The starting design is a 91-residue minibinder that sits against the β-strands of its target, the curli assembly protein CsgC from Alcaligenaceae.

Target sequence: MARTRQSRPFFFRSMAMMAADLNLQVWLDSGTGAQAGMIVPYVQSPDSRVIDYQLQAIRQGASGTSRITQSGTVDLPADRPTALTQFSLSLGADDQCRIELLLFSQGVQAGVYRFACPRSH

Starting binder sequence: MEKFKKILPFKNKKEKEKAKKIIQKIIKYFQKKIKKYGGDYTIVPPLNQSKYPLEIEIYHPGKYILIIKFRFELIGKDKLLIEYEIILIKN

Structure prediction before any mutation:
Amino acid sequence: MARTRQSRPFFFRSMAMMAADLNLQVWLDSGTGAQAGMIVPYVQSPDSRVIDYQLQAIRQGASGTSRITQSGTVDLPADRPTALTQFSLSLGADDQCRIELLLFSQGVQAGVYRFACPRSH
Amino acid sequence: MEKFKKILPFKNKKEKEKAKKIIQKIIKYFQKKIKKYGGDYTIVPPLNQSKYPLEIEIYHPGKYILIIKFRFELIGKDKLLIEYEIILIKN
């Protein structure tokens, strides 16, 4: 089992009751078939829990900047991948694109995840 | 500036299907606006959520800013609020 080792920044701010390591797995997937090019953020938790999310996707290019911001609340069944949302962006060859996803559990930040936008052909 | 607010019945299967179709039409309308002002963008809202806030901003320096704010929210167990606002600022 591969684990991302995260450095522990501070104990003095360690409200140990805060963002406990929830062992969340977070990834982006691409749609298939007729939904090719769709971006689908997934989260999987070992325990059943309620997660709030905030997602921002930013594309910058010669034609300008677009920003998509979404948020919501999702029930995560234990050990099951759960899609948070589904969207697509058109990317030109020289466009810069980034996705940032913040997860919250019971009002406390549970993680920040940054991705490059997937490119389809 | 364009605004829209509507509360729909959302109790039985037929009412839920009708509301989903209305949301899909609204999203197609947003997609046409986005494309007109230089974006290409698709979202499929997950209708299994009790609320869905969405904001889209398209910014062309020296030309315009397009902002779309959209949300739906289940009220009680039998009504769906649908609300959007579209703001276009030309430079």
């Amino acid at each position: 089992m591969a684990r991302t080792r995260q450095s522990r920044p501070f104990f003095f701010r360690s409200m140990a009751m805060m963002a406990a390591d929830l062992n969340l797995q977070v990834w982006l997937d691409s749609g298939t078939g007729a939904q090719a090019g769709m971006i689908v953020p997934y989260v999987q938790s070992p325990d059943s829990r309620v997660i709030d999310y905030q997602l921002q996707a930013i594309r910058q290019g010669a034609s300008g900047t677009s920003r998509i911001t979404q948020s919501g609340t999702v029930d995560l069944p234990a050990d099951r991948p759960t899609a948070l949302t589904q969207f697509s962006l058109s990317l030109g060859a020289d466009d810069q694109c980034r996705i940032e996803l913040l997860l919250f559990s019971q009002g406390v930040q549970a993680g920040v995840y940054r991705f490059a936008c997937p490119r389809s052909h | 500036m364009e605004k829209f607010k509507k509360i729909l019945p959302f109790k039985n299967k037929k009412e839920k299907e009708k509301a989903k179709k209305i949301i899909q039409k609204i999203i197609k309308y947003f997609q046409k606006k986005i494309k007109k002002y230089g974006g290409d963008y698709t979202i499929v809202p997950p209708l299994n959520q009790s609320k869905y806030p969405l904001e889209i901003e398209i910014y062309h320096p020296g030309k315009y800013i397009l902002i779309i704010k959209f949300r739906f929210e289940l009220i009680g167990k039998d009504k769906l609020l649908i609300e959007y606002e579209i703001i276009l600022i030309k430079n």

Every structure and effect on binding described here is a computed estimate, and none has been measured.

The binder's second strand pairs with the target, forming backbone hydrogen bonds from Thr42 to target Ser88 and from Val44 to target Gln86. In the flanking loops, Asp40 bonds to target Ser90 and Gln49 to the backbone of target Leu84. Among the side chains, Tyr41 rests on target Ile68 and Leu89, Thr42 on target Met38, and Leu54, in the third strand, on target Gln70. Each mutant is made from and compared with the best design so far, called the template.

With Gln49→Asn and Glu57→Phe, binding is expected to fall far below that of the template. No reliable pose emerges for the mutant. The shorter Asn49 may fail to reach the backbone of target Leu84, while Phe57 removes a negative charge from the third strand, where glutamate only grazes target Arg67. This pair alone cannot separate the two effects.

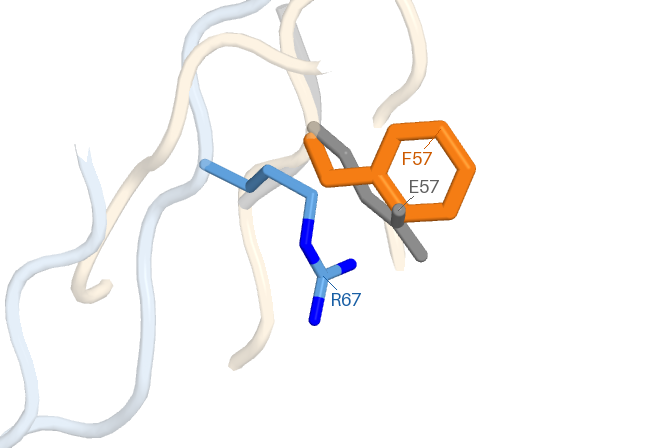
Glu57→Phe near target Arg67, with the mutant laid onto the template's pose, the old side chain in gray, the new one in orange and the target residue in blue. Each close-up shows one of several predicted models, with close polar atoms joined by dashes; the text goes by what most predictions agree on, which may be fewer bonds.

Evaluated alone, Glu57→Phe gives a binder predicted to bind more weakly than the template. Again the complex cannot be modelled with confidence. Although the original contact is faint, an acid probably suits the neighborhood of target Arg67 better than an aromatic ring. The drop is smaller than for the pair, suggesting that Asn49 carries a cost of its own.

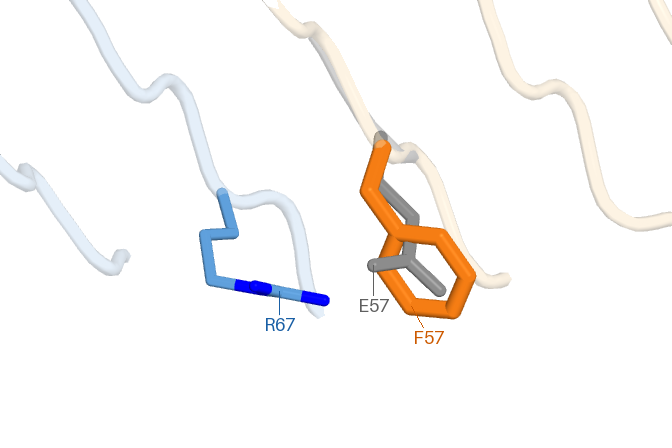
Glu57→Phe beside target Arg67.

Note: Gly39→Leu with Val44→Ile is expected to strengthen the complex greatly. Gly39, in the loop before the second strand, has no lasting contact, whereas leucine lies against target Ser66 and Ile68. Ile44 keeps the backbone bond to target Gln86 and adds packing against that residue and target Gln35 and Met38, while Thr42 gives up its own contact with that methionine. Both replacements plausibly bury more nonpolar surface, though their shares are unknown. This mutant becomes the template.

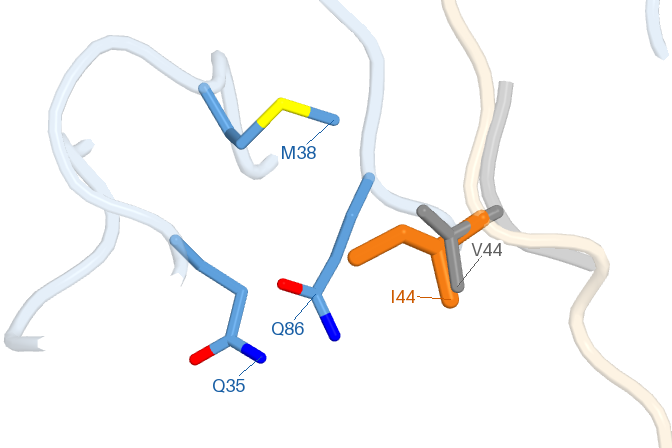
Val44→Ile among target Gln35, Met38 and Gln86.

In the event of Ile44→Pro and Tyr52→Gly, predicted affinity decreases. Pro44 still touches target Gln86, but it has no amide hydrogen, and the backbone bond disappears along with the contacts to target Gln35 and Met38. In the third strand, Gly52 only brushes target Ser71, where the tyrosine leans on target Gln70. Binder Tyr41 also loses target Leu89, and Ile43 loses target Gln70 and Phe87. Either replacement could cause this loosening, and neither is kept.

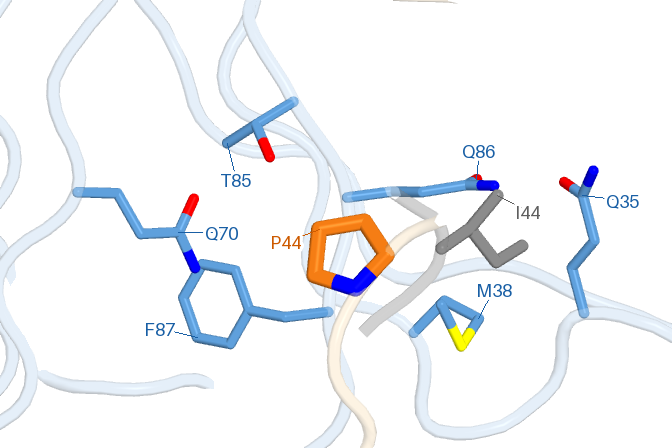
Ile44→Pro with target Gln35, Met38, Gln86 and Phe87 among the surrounding residues.

Once Tyr52→Trp is introduced, binding is expected to increase relative to the template. Both rings lie against target Gln70, so no new partner accounts for the gain. The broader indole may simply cover the glutamine more fully. Trp52 is carried forward.

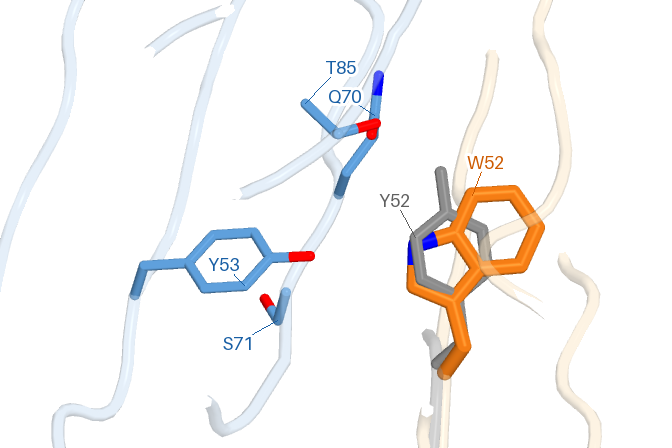
Tyr52→Trp near target Tyr53, Gln70, Ser71 and Thr85.

On evaluation, the Thr42→Glu mutant is predicted to bind more weakly than the template. The backbone bond to target Ser88 persists, and the contacts do not explain the loss. One possibility is that β-branched threonine holds the second strand in shape better than a flexible, charged glutamate. Thr42 stays.

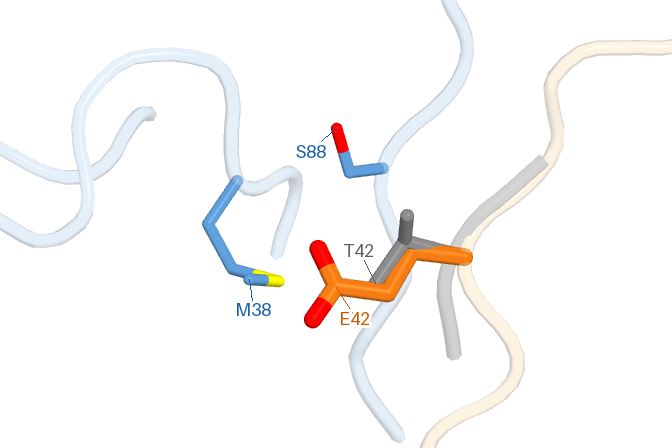
Thr42→Glu beside target Met38 and Ser88.

Note: Lys33→Glu with His60→Ile is expected to weaken the complex severely. Lys33, in the first helix, has no consistent contact with the target. His60, in the third strand, nestles against target Ser63 and hydrogen-bonds to its backbone, a bond that an isoleucine side chain cannot make. That loss is a plausible cause, but the mutant has no dependable pose and the charge reversal on the helix may also matter.

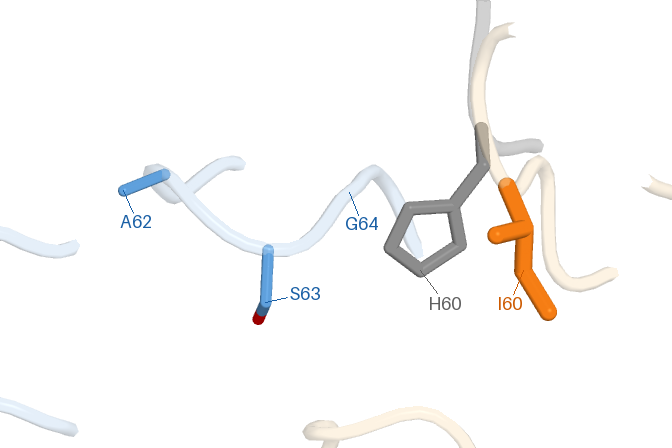
His60→Ile beside target Ala62, Ser63 and Gly64.

If Thr42→Glu is combined with Ile58→Leu, computed affinity drops sharply. Glu42 again keeps the backbone bond to target Ser88. In the third strand, Ile58 lightly touches target Thr65 and Ser66, while Leu58 holds no steady contact. Packing also disappears between Leu39 and target Ser66, Tyr41 and target Leu89, and Trp52 and target Gln70. The drop exceeds that for Glu42 alone, so Leu58 probably adds to it, perhaps by altering how the strands sit.

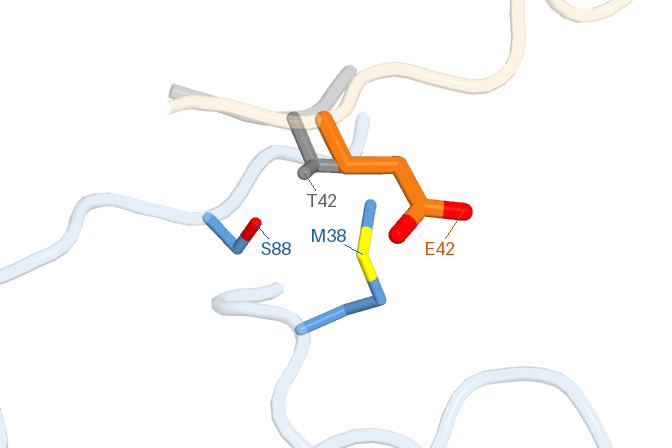
Thr42→Glu in the double mutant, with target Met38 and Ser88.

Once Ile56→Leu and Glu57→Tyr are made, binding is expected to decrease greatly. In the current template, Ile56 rests on target Ile68, and Glu57 forms both a backbone hydrogen bond and a salt bridge with target Arg67. The mutant cannot be placed reliably. Tyrosine cannot supply the salt bridge, which echoes the result with Phe57, although losing β-branching at position 56 may contribute.

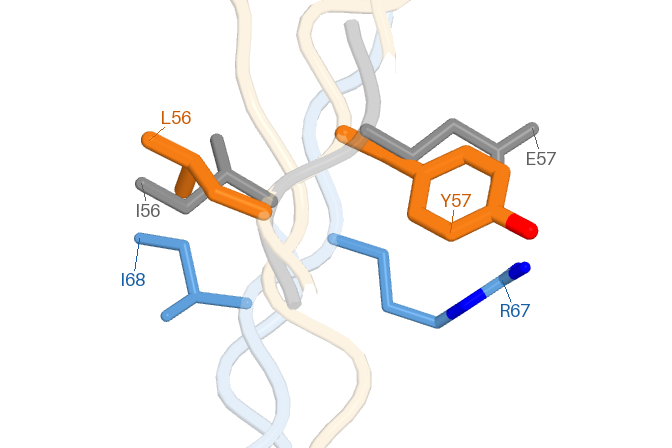
Glu57→Tyr and Ile56→Leu, laid onto the template's pose, with target Arg67 and Ile68.

Evaluated together, Ile43→Val and Pro53→Glu give a binder predicted to bind more strongly than the template. The smaller Val43, in the second strand, stays against target Phe87 but leaves target Gln70, which gains a hydrogen bond from binder Trp52. Glu53 keeps the backbone bond to target Ser71 without proline's packing there. Valine may make room for the new bond, or removing proline may relax the third strand. Neither is tested alone, and both enter the template.

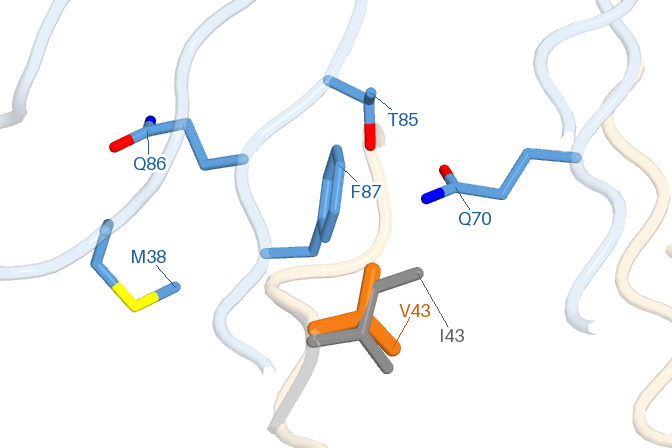
Ile43→Val with target Met38, Gln70, Thr85, Gln86 and Phe87.

Note: Asp40→Phe with Gln49→Val is expected to leave the strength of the complex about unchanged. Phe40 retains the backbone bond and packing at target Ser90 but loses aspartate's additional hydrogen bond. Gln49 by now bonds to target Tyr53 and the backbone of target Leu84, and lies against target Tyr53 and Val74, whereas Val49 merely skims target Thr73. A new hydrogen bond from Thr42 to target Ser88 may compensate in part, but it is unclear why these losses cost so little. The template stands.

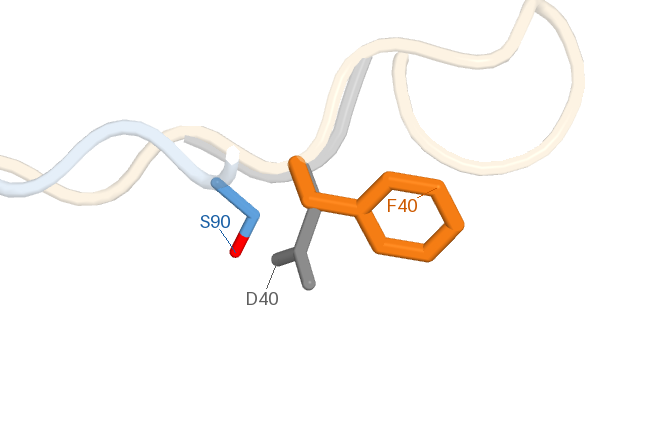
Asp40→Phe beside target Ser90.

In the event of Glu53→Asp and Glu57→Asn, affinity is predicted to fall steeply. The template's glutamates pair through their backbones with target Ser71 and Arg67, and no trustworthy pose is found once they are replaced. Asn57 lacks the charge for the salt bridge, and both aspartate and asparagine are poor strand formers. Either effect could undermine the third strand's hold.

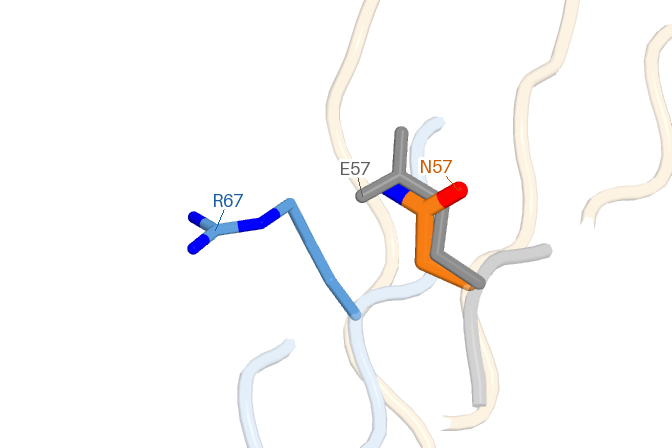
Glu57→Asn, laid onto the template's pose, near target Arg67.

With Glu55→Phe in place, binding is expected to stay roughly level with the template. This third-strand position keeps its backbone bond to target Thr69, although Ile44 loses touch with target Gln35. Position 55 seems to act mainly through its backbone, which would explain why such different side chains serve alike. The replacement is not adopted.

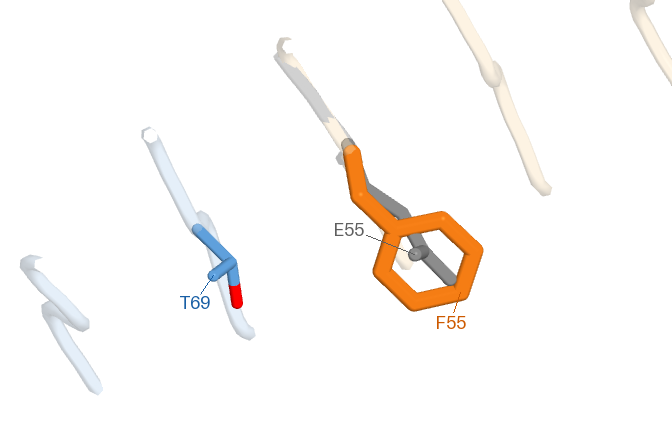
Glu55→Phe beside target Thr69.

The Ile56→Pro mutant, when evaluated, is modelled to bind about as strongly as the template. Proline still rests on target Ile68, while the loop before the second strand changes partners. Leu39 trades target Ser66 and Ile68 for target Arg59 and Leu89, Gly38 loses its backbone bond to target Arg59, and Asp40 gains one to target Ser90. Proline usually disturbs a strand, so these adjustments may offset a cost. Ile56 is retained.

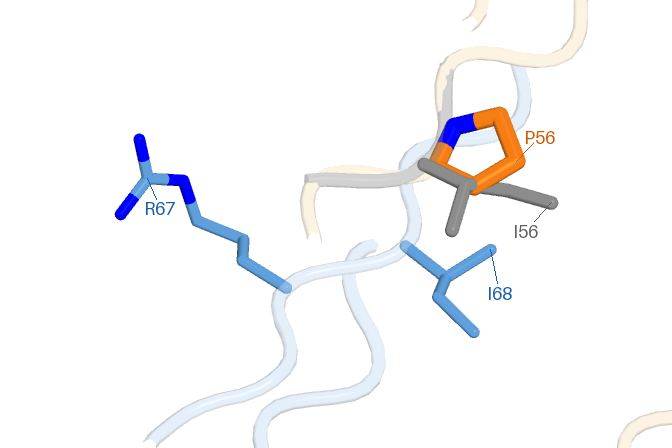
Ile56→Pro with target Arg67 and Ile68.

Note: Lys51→Leu is expected to make little difference to the stability of the complex. Early in the third strand, Lys51 lies against target Thr73, whereas Leu51 forms a backbone hydrogen bond with it. The exchange appears to be about even, and the template keeps its lysine.

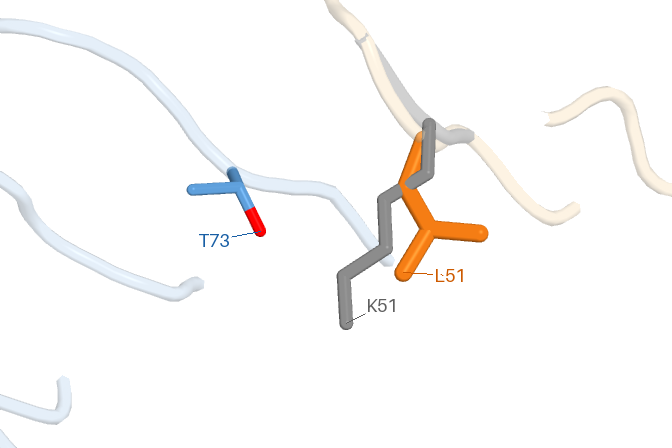
Lys51→Leu beside target Thr73.

In the event of Tyr41→Ala, predicted affinity stays about where it is. Tyr41 reaches from the second strand to target Ile68, Phe87 and Leu89 and hydrogen-bonds to target Gln70. Of these, alanine keeps only Leu89. Asp40 also loses a hydrogen bond to target Ser90, Val43 its contact with target Phe87, and Ile44 its contact with target Gln35. The contacts would suggest a loss and do not explain the result. Tyr41 remains in the template.

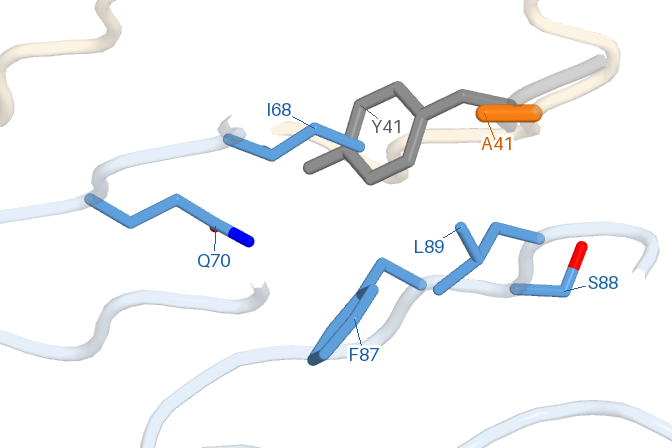
Tyr41→Ala among target Ile68, Gln70, Phe87, Ser88 and Leu89.

Once Thr42→Lys and Glu53→Pro are introduced, binding is expected to be far weaker than the template's. The original residues make backbone bonds to target Ser88 and Ser71, respectively, and the mutant's placement is too uncertain to tell what survives. Earlier templates accommodate Pro53, so suspicion falls on Lys42, another long, charged substitute for threonine. However, restoring proline may also undo an earlier gain. Neither replacement is kept.

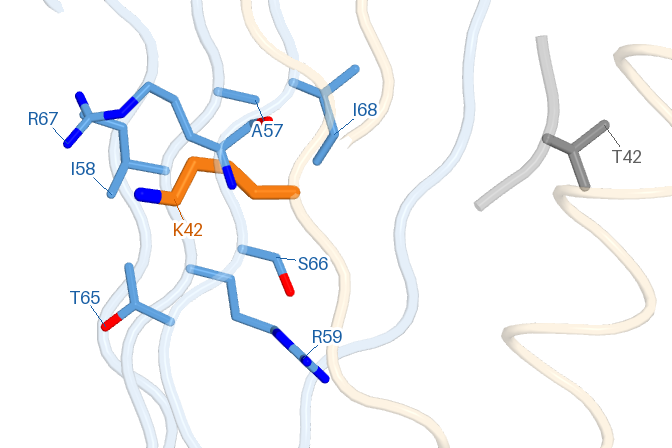
Thr42→Lys, laid onto the template's pose, with target residues including Arg59, Ser66, Arg67 and Ile68.

The best design overall carries Gly39→Leu, Ile43→Val, Val44→Ile, Tyr52→Trp and Pro53→Glu. It is predicted to bind far better than the starting design, and its interface is modelled with confidence.

Final binder sequence: MEKFKKILPFKNKKEKEKAKKIIQKIIKYFQKKIKKYGLDYTVIPPLNQSKWELEIEIYHPGKYILIIKFRFELIGKDKLLIEYEIILIKN

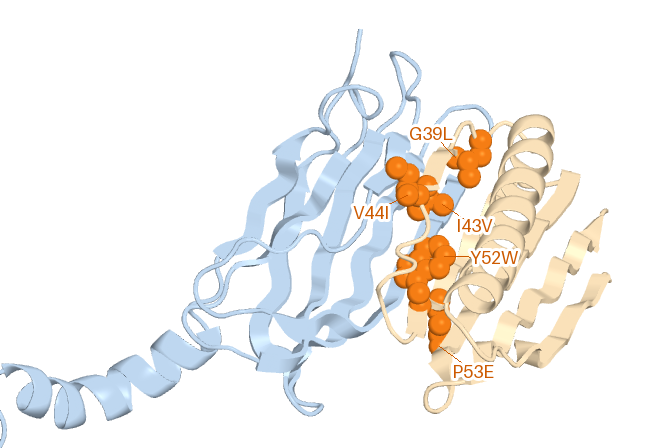
The whole final complex, with the target in pale blue, the binder in pale orange and the side chains that differ from the start as orange spheres.

The predictions favor a binder that pairs its backbone with two target strands. Binder positions 40, 42 and 44 bond to target Ser90, Ser88 and Gln86, while positions 53, 55, 57 and 59 bond to target Ser71, Thr69, Arg67 and Thr65. On this frame, single replacements support tryptophan at 52 against target Gln70, glutamate at 57 beside target Arg67, and threonine over glutamate at 42. Paired replacements support, less directly, nonpolar Leu39 and Ile44 against target Ile68 and Met38, Val43 together with Glu53, and a hydrogen-bonding histidine at 60 near target Ser63.

The predictions are more permissive at binder positions 41, 51, 55 and 56, and at 40 and 49 together, where some substantial changes bring neither clear gain nor clear loss. They disfavor removing the acid at 57 or placing a long, charged residue at 42. On the weaker evidence of double mutants, they also argue against Pro44 with Gly52, Asp53 with Asn57, asparagine at 49 and leucine at 58.